A helical minibinder for an ABC transporter ATP-binding protein

A surface that mixes leucines and phenylalanines with arginines poses two problems at once: a binder has to cover the nonpolar side chains while leaving each charge a partner or access to water. The target here, an ABC transporter ATP-binding protein from the PVC group of bacteria, presents such a site. All structures below are computed models, and the binding outcomes are predictions drawn from them, not measurements.

Target sequence: MSPGETVLRLHEVEKCYDEPQGVLHVLKKIELTVRRGEVVMITGPSGSGKTTMLQIAGCMIRPTAGCVEVAGRDMGQASESERLEARRQHLGFVFQSFHLLAALPVAENVALGLRLKRQPIDRGRVLEILGTLGIGSKAGKLPMHLSGGERQRVAIARALVGAPDLILADEPTSALDSNSAATVGRLLQQAAHEFQTAVVVTTHDPRLGSIADRRVSLESGVLHE

Starting binder, 63 residues: MKEFSALEYYFYEIKPAYLEYKEKLKNLPPDSPEYKKYKAKSEDLEKVYKKIKKEYEEKKKKQ

Computed backbone of the complex, before any changes:
């Protein structure tokens, strides 16, 4: 493990979409470097490009121009198979609509993070991370029996269980009450500082300001640090 | 419009995992403990994929 190692680098990243009314320039020469163990908070209004930037960082879509490096690998030239491998090996995701699979118990939802990474399904490890996140007693429950905050903790467990180098979290607290949002924020900070995972969080939520090591803003496709 | 969601992510990610396990089975002796292990994982992963696919398709119908 290399503390301070660069885990994500965006260099002159641009993203455009062809739309009926003309070319939409969503991201404009984005520069961002994120290091292992670092929590970077990206703020900005709706439509500023935050989700698009996470999709590019997450190797889900390609940039129109510029370079994307994940764990030292240049992803701009990578095949779809290499992009899938990078996501599998290095990335964890926390989504605003956390979308636990309704038909799977909590523990099986978490185990999905191991399945995607081709890691052994070790129930002991699943239960350990659920316990660390304060929801171990819910391991056998279906998502319908959980509060929104509890469901988001399960989503964090799912993202963490495979030991990713980088977590990408899109508005992880926007649907939560104040106490649940604070708890989720602290758990993301814990992932970064104690497990040496890089964390990028997109949010409007001022309650997350205190957990960030760096705060940057994205406005009309331009990143300001 | 593109959606950055857990359901879409898991729908598109689970199939390659399943196919990788099937590929590993081609290179293992059928009587080996390793073959039985990967075959069980492959079948389990396919069942999970069917559940994800069902939820994904139901969500798309509402959109």
């Amino acid at each position: 493990m290399s503390p301070g190692e660069t885990v994500l680098r965006l260099h002159e990243v641009e993203k455009c979409y062809d739309e009926p009314q003309g070319v939409l320039h969503v991201l404009k020469k984005i520069e961002l470097t994120v290091r292992r163990g670092e929590v970077v908070m990206i703020t900005g209004p709706s439509g500023s490009g935050k989700t698009t930037m996470l999709q590019i960082a997450g190797c889900m879509i390609r940039p129109t121009a510029g370079c994307v490096e994940v764990a030292g690998r240049d992803m701009g030239q990578a095949s779809e198979s290499e992009r899938l491998e990078a996501r599998r090996q290095h990335l964890g995701f926390v989504f605003q609509s956390f979308h636990l699979l309704a038909a799977l118990p909590v523990a099986e939802n978490v185990a999905l993070g191991l399945r995607l990474k081709r890691q052994p399904i070790d129930r002991g490890r699943v239960l350990e991370i659920l316990g660390t996140l304060g929801i171990g007693s819910k391991a056998g429950k279906l998502p319908m029996h959980l509060s929104g905050g509890e469901r988001q903790r399960v989503a964090i467990a799912r993202a963490l269980v495979g030991a990713p180098d980088l977590i990408l979290a899109d508005e992880p607290t926007s649907a939560l009450d104040s106490n649940s949002a604070a708890t989720v924020g602290r758990l993301l900070q814990q992932a970064a500082h104690e497990f040496q995972t890089a964390v990028v969080v997109t949010t409007h939520d001022p309650r997350l300001g205190s957990i960030a090591d760096r705060r940057v803003s994205l406005e009309s496709g331009v990143l300001h640090e | 419009m593109k959606e950055f969601s857990a359901l879409e992510y898991y729908f598109y990610e689970i199939k390659p995992a399943y196919l990788e396990y099937k590929e590993k089975l081609k290179n293992l002796p059928p009587d080996s403990p390793e073959y039985k292990k990967y075959k069980a994982k492959s079948e389990d992963l396919e069942k999970v994929y069917k559940k994800i696919k069902k939820e994904y398709e139901e969500k798309k119908k509402k959109q």

Residues belong to the binder unless marked as the target's. On helix 1, Phe4 starts in a patch that includes target Leu54, Met60, Phe93 and Phe95, with Tyr9 and Tyr10 close by. Helix 2 runs past target Arg115, Leu104 and Leu101. Each mutant is made from, and compared with, the best design so far, called the parent.

When Pro16Ser is introduced into helix 1, predicted binding improves greatly. Pro16 rests on target Leu84, whereas serine only grazes target Leu84 and Arg118, and Ile14 gains contact with target Arg115. Proline lacks the amide hydrogen that a regular helix needs, so the benefit probably comes from a better-formed helix. This mutant becomes the parent.

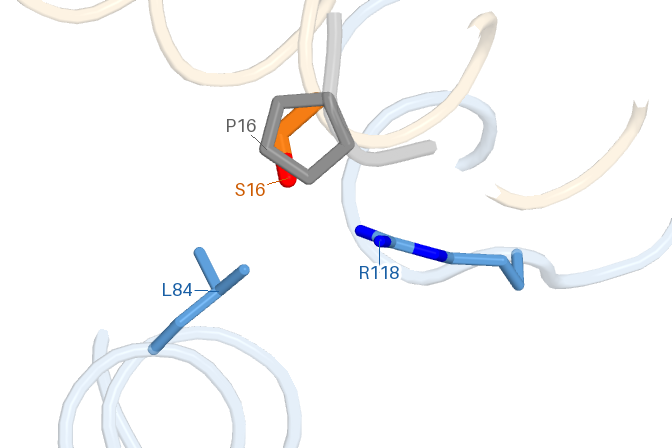
Pro16Ser near target Leu84 and Arg118, with the old side chain gray, the new one orange and target residues blue. Dashes in these pictures mark polar contacts in a single prediction; some don't hold up in repeat predictions, and the text doesn't count them.

With Tyr12Glu, modelled binding comes out about equal to the parent's. Neither side chain keeps a contact with the target, which likely explains why a ring can be exchanged for a charge here. The substitution is not kept.

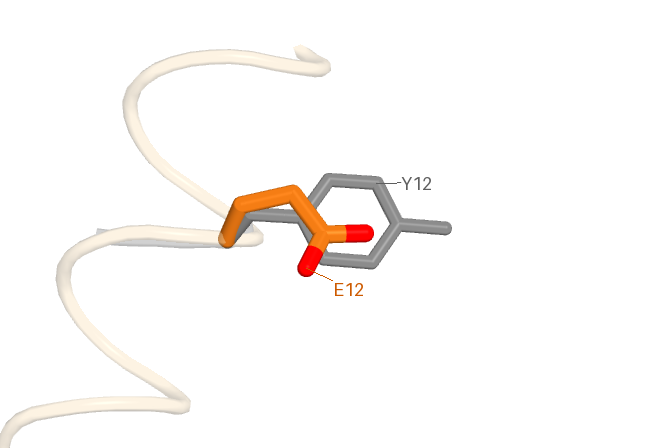
Tyr12Glu, with no target residue close enough to draw.

Once Tyr9Arg + Tyr10Leu + Glu20Leu + Glu55Asp are in the sequence, affinity is predicted to be far lower. In the parent, the tyrosines cover nonpolar residues including target Phe93 and Leu116, Glu20 pairs with target Arg118, and Glu55 hydrogen-bonds to target His99 and Ala102. The mutant cannot be placed reliably on the target. Arginine seems ill suited to the greasy surroundings of position 9, but no single substitution can be blamed. The parent stays.

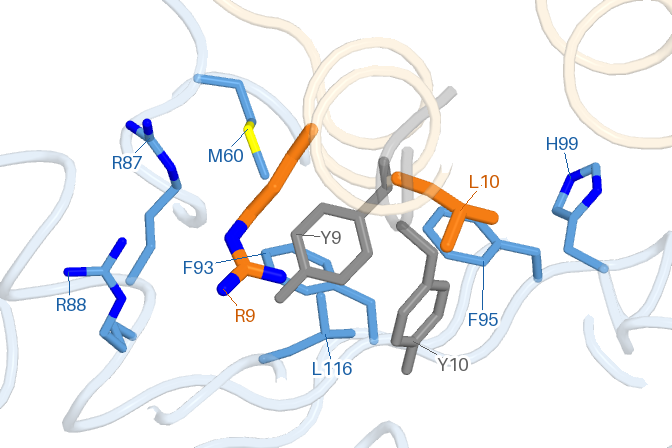
Tyr9Arg and Tyr10Leu among target Met60, Arg87, Phe93, Phe95 and Leu116.

When Ala6Val + Lys41Arg + Leu45Val + Glu55Val enter the parent, computed binding declines sharply. Val6 keeps target Phe95 and His99 but loses target Phe98, while Val45 still meets target Arg115. Val55 gives up all of the glutamate's contacts, and Phe4 loses part of its patch. Gains such as a hydrogen bond from Arg41 to the backbone of target Arg118 apparently do not compensate, and the set is dropped.

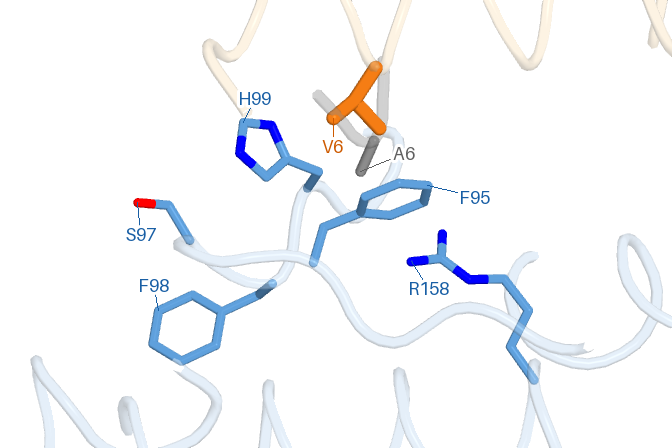
Ala6Val beside target Phe95, Phe98 and His99.

With Leu7Tyr + Ile14Phe + Glu20Lys + Asp44Val, predicted binding comes out far weaker, and the parent stands. Leu7 lies against target His99 and Ile14 against target Arg115 and Leu116, where larger rings may crowd. Glu20 and Asp44 form salt bridges with target Arg118 and Arg115, which neither lysine nor valine can do. These explanations are tentative, since the mutant yields no trustworthy bound arrangement.

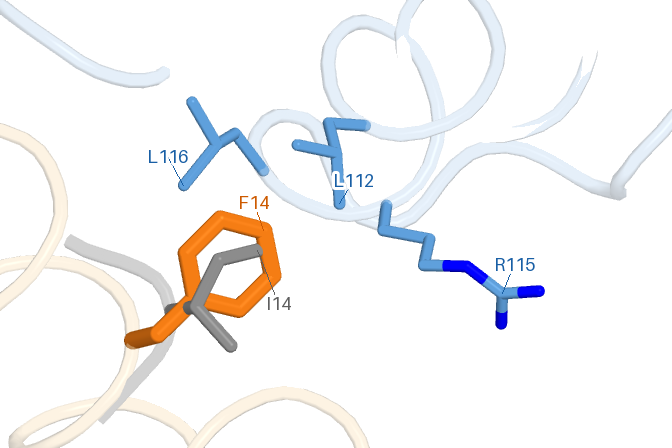
Ile14Phe beside target Leu112, Arg115 and Leu116.

Once Glu55Asn is in helix 2, expected affinity is far lower. Glu55 leans on target Leu101 and hydrogen-bonds to target His99 and the backbone of target Ala102. Asparagine holds none of these, and Tyr10 also loses target Leu112. The shorter, neutral side chain presumably cannot stand in for a carboxylate that fastens this end of the helix. Glu55 is retained.

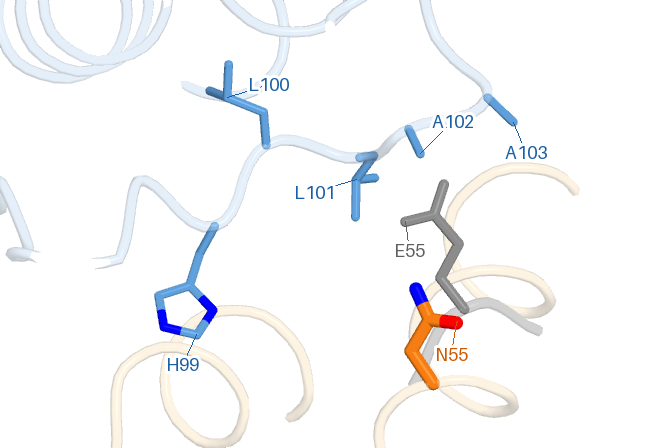
Glu55Asn near target His99, Leu101 and Ala102.

When Met1Phe + Ser5Ala + Ser16Trp + Val48Trp are introduced, modelled binding falls steeply. In the parent, the first three positions only brush the target, while Val48 sits against target Arg115. Tryptophan may be too bulky there, but with four changes and no dependable model of the complex, the cause remains open. None is carried forward.

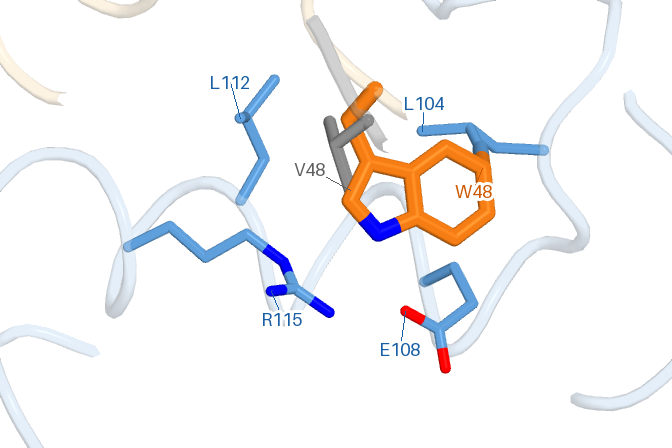
Val48Trp near target Leu104, Glu108, Leu112 and Arg115.

With Ala6Arg, computed binding comes out far weaker than the parent's. The alanine methyl tucks against target Phe95, Phe98 and His99, and the mutant finds no well-defined position on the target. A long cation probably fits this snug spot poorly, especially with target Arg158 nearby. Ala6 stays.

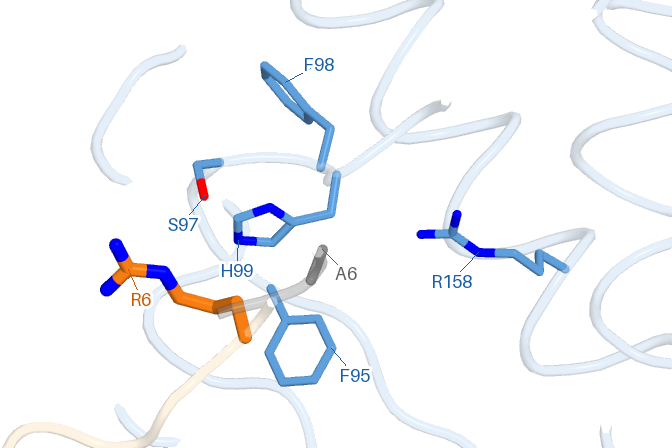
Ala6Arg beside target Phe95, Phe98, His99 and Arg158.

Once Glu13Asp is in the sequence, predicted affinity is much lower. Aspartate keeps the salt bridge to target Arg87 but lies against target Leu84 instead of Leu116. Met1 and Tyr9 gain contacts, while Phe4 loses target Thr51, Leu54 and Asp170. One reading is that holding the same charge pair with a shorter side chain shifts helix 1. The parent is unchanged.

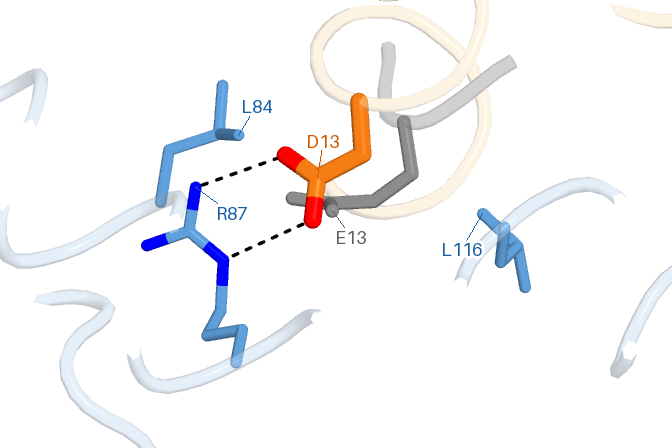
Glu13Asp among target Leu84, Arg87 and Leu116.

When Lys2Asp + Leu7Ile + Glu13Gly + Ala17Val are introduced, predicted binding improves. Ala17 meets target Arg118, and valine extends that contact to target Arg88, plausibly using the arginines' nonpolar stems. Glu20 also settles against target Arg118. Gly13 gives up the salt bridge to target Arg87, so that pair is dispensable in this setting. Asp2 and Ile7 make only glancing contacts, and Phe4 and Ala6 lose some packing. The credit cannot be divided, and all four substitutions pass into the new parent.

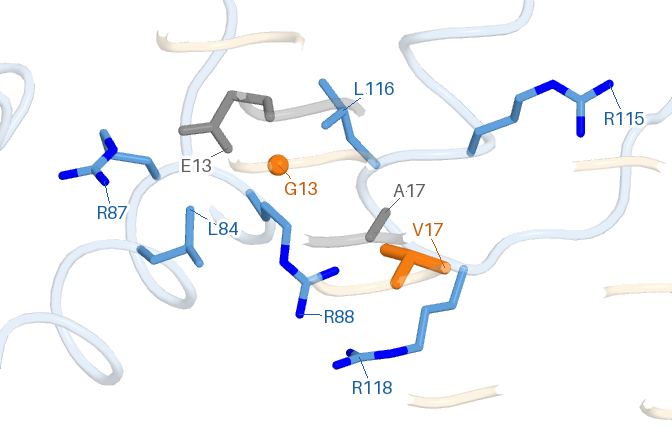
Ala17Val and Glu13Gly near target Arg87, Arg88, Leu116 and Arg118.

With Tyr10Phe, modelled binding comes out about level with the parent's. The hydrogen bond to target Arg158 disappears, but the ring still lies among target Phe95, Leu112, Leu116 and Arg158 and adds target Leu101. The ring therefore seems to matter more than its hydroxyl. The parent keeps Tyr10.

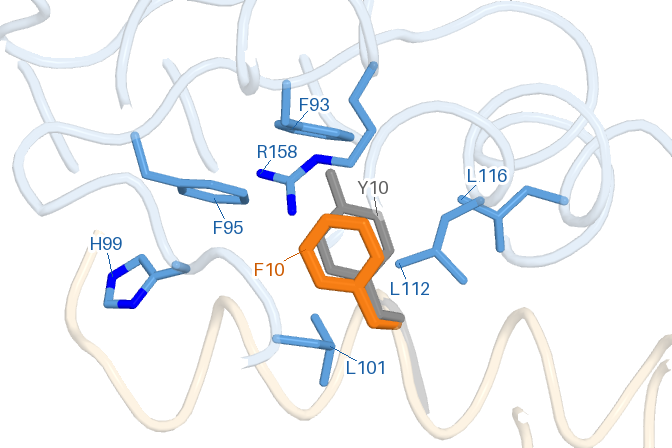
Tyr10Phe among target Phe95, Leu101, Leu112, Leu116 and Arg158.

Once Lys59Ile is in the sequence, affinity is predicted to be higher. Neither residue, near the end of helix 2, has a lasting contact with the target, so the contacts do not explain the gain. This mutant becomes the parent.

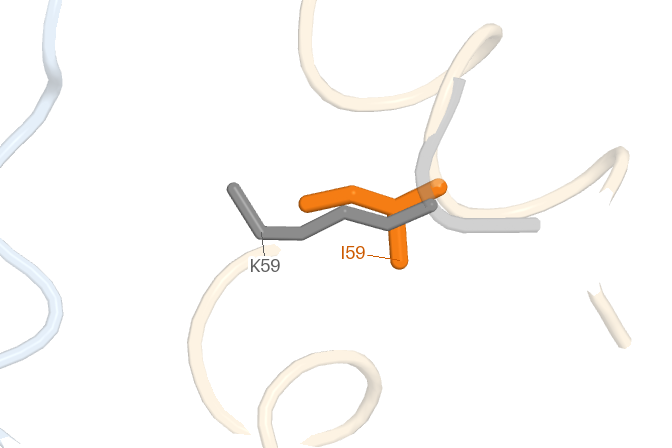
Lys59Ile, with no target residue near enough to show.

When Val17Gln is introduced, computed binding declines greatly. Glutamine keeps target Arg118 and adds a hydrogen bond to the backbone of target Arg115, but loses target Arg88. Tyr9 also parts from target Arg87, and Leu45 from target Arg115. Compact nonpolar packing appears to be worth more here than the new hydrogen bond, and Val17 stays.

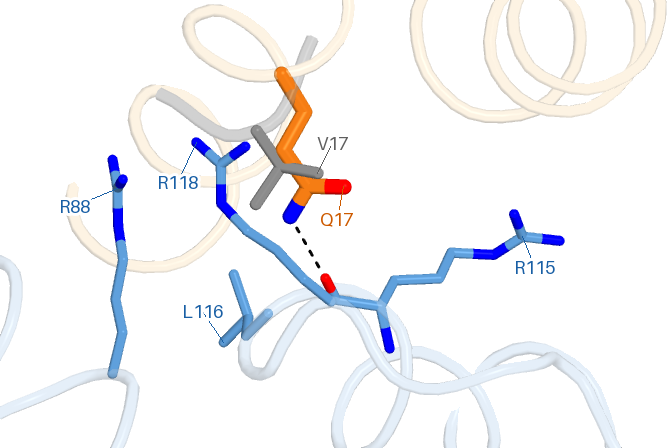
Val17Gln near target Arg88, Arg115 and Arg118.

With Val48Ala, predicted binding comes out far weaker. Valine presses against target Arg115, which alanine scarcely reaches. Removing two methyl groups likely leaves a gap between helix 2 and the target. Val48 is retained.

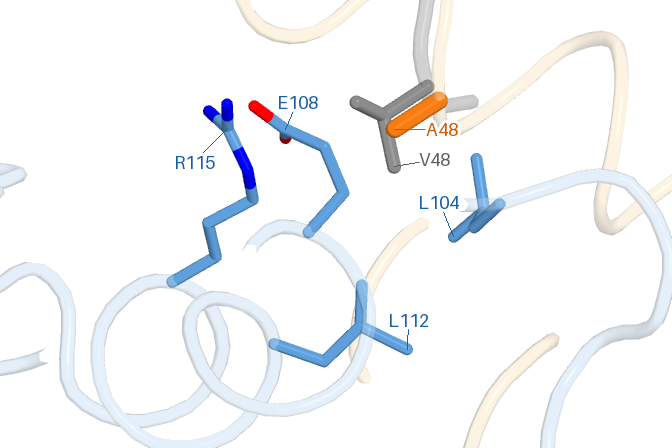
Val48Ala near target Leu104, Leu112 and Arg115.

Once Met1Ser + Tyr10Leu + Tyr12Glu + Gly13Glu are in the sequence, expected affinity is lower. In this parent, Met1 occupies the patch where Phe4 began, touching target Leu54, Gln55, Met60, Phe93 and Phe95, with its backbone hydrogen-bonded to target Asp170. Serine holds none of this, and Leu10 keeps only target Arg158 from the ring's partners. Glu12 stays clear of the target, while Glu13 restores the salt bridge to target Arg87. Lost nonpolar packing plausibly outweighs the added charge pairing, though the substitutions are not tested separately here. The set is dropped.

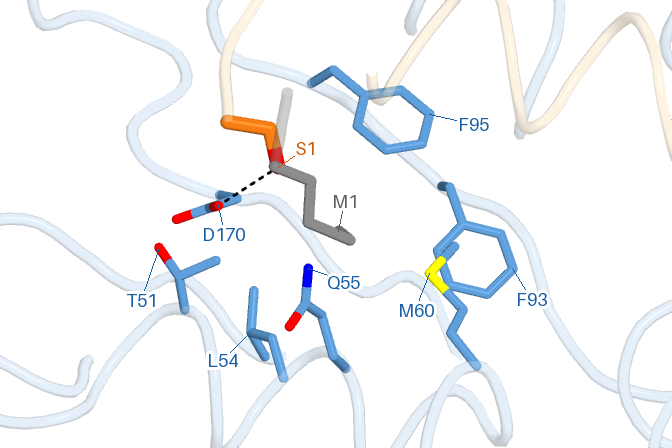
Met1Ser near target Leu54, Met60, Phe93, Phe95 and Asp170.

The best design overall is the last parent, carrying Lys2Asp + Leu7Ile + Glu13Gly + Pro16Ser + Ala17Val + Lys59Ile. It is predicted to bind far better than the starting binder, and its interface is modelled with confidence.

Final sequence: MDEFSAIEYYFYGIKSVYLEYKEKLKNLPPDSPEYKKYKAKSEDLEKVYKKIKKEYEEIKKKQ

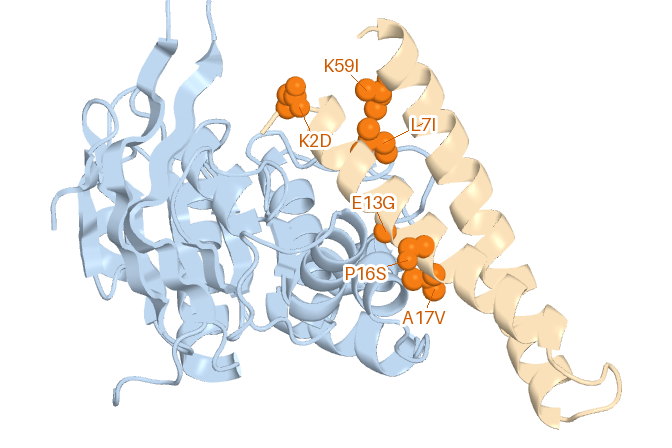
The final complex, with the target pale blue, the binder pale orange and side chains that differ from the start as orange spheres.

For this target, the predictions favor a binder that covers the nonpolar surface with closely fitted side chains. Met1 fills the patch around target Met60 and Phe93, with Tyr9 alongside, and Ile14 covers target Leu112 and Leu116. Position 10 suits an aromatic ring, either tyrosine or phenylalanine, while position 6 suits a small residue such as alanine. Against the target's arginines, the models favor valine at positions 17 and 48, with Glu20 and Asp44 supplying counter-charges, although those two acids are changed only in combinations. On helix 2, position 55 favors a glutamate that reaches the backbone of target Ala102.

The predictions argue against proline at position 16, arginine at 6, aspartate at 13, glutamine at 17, alanine at 48 and asparagine at 55. They also suggest that an added hydrogen bond or salt bridge is a poor trade at this site when it costs nonpolar packing.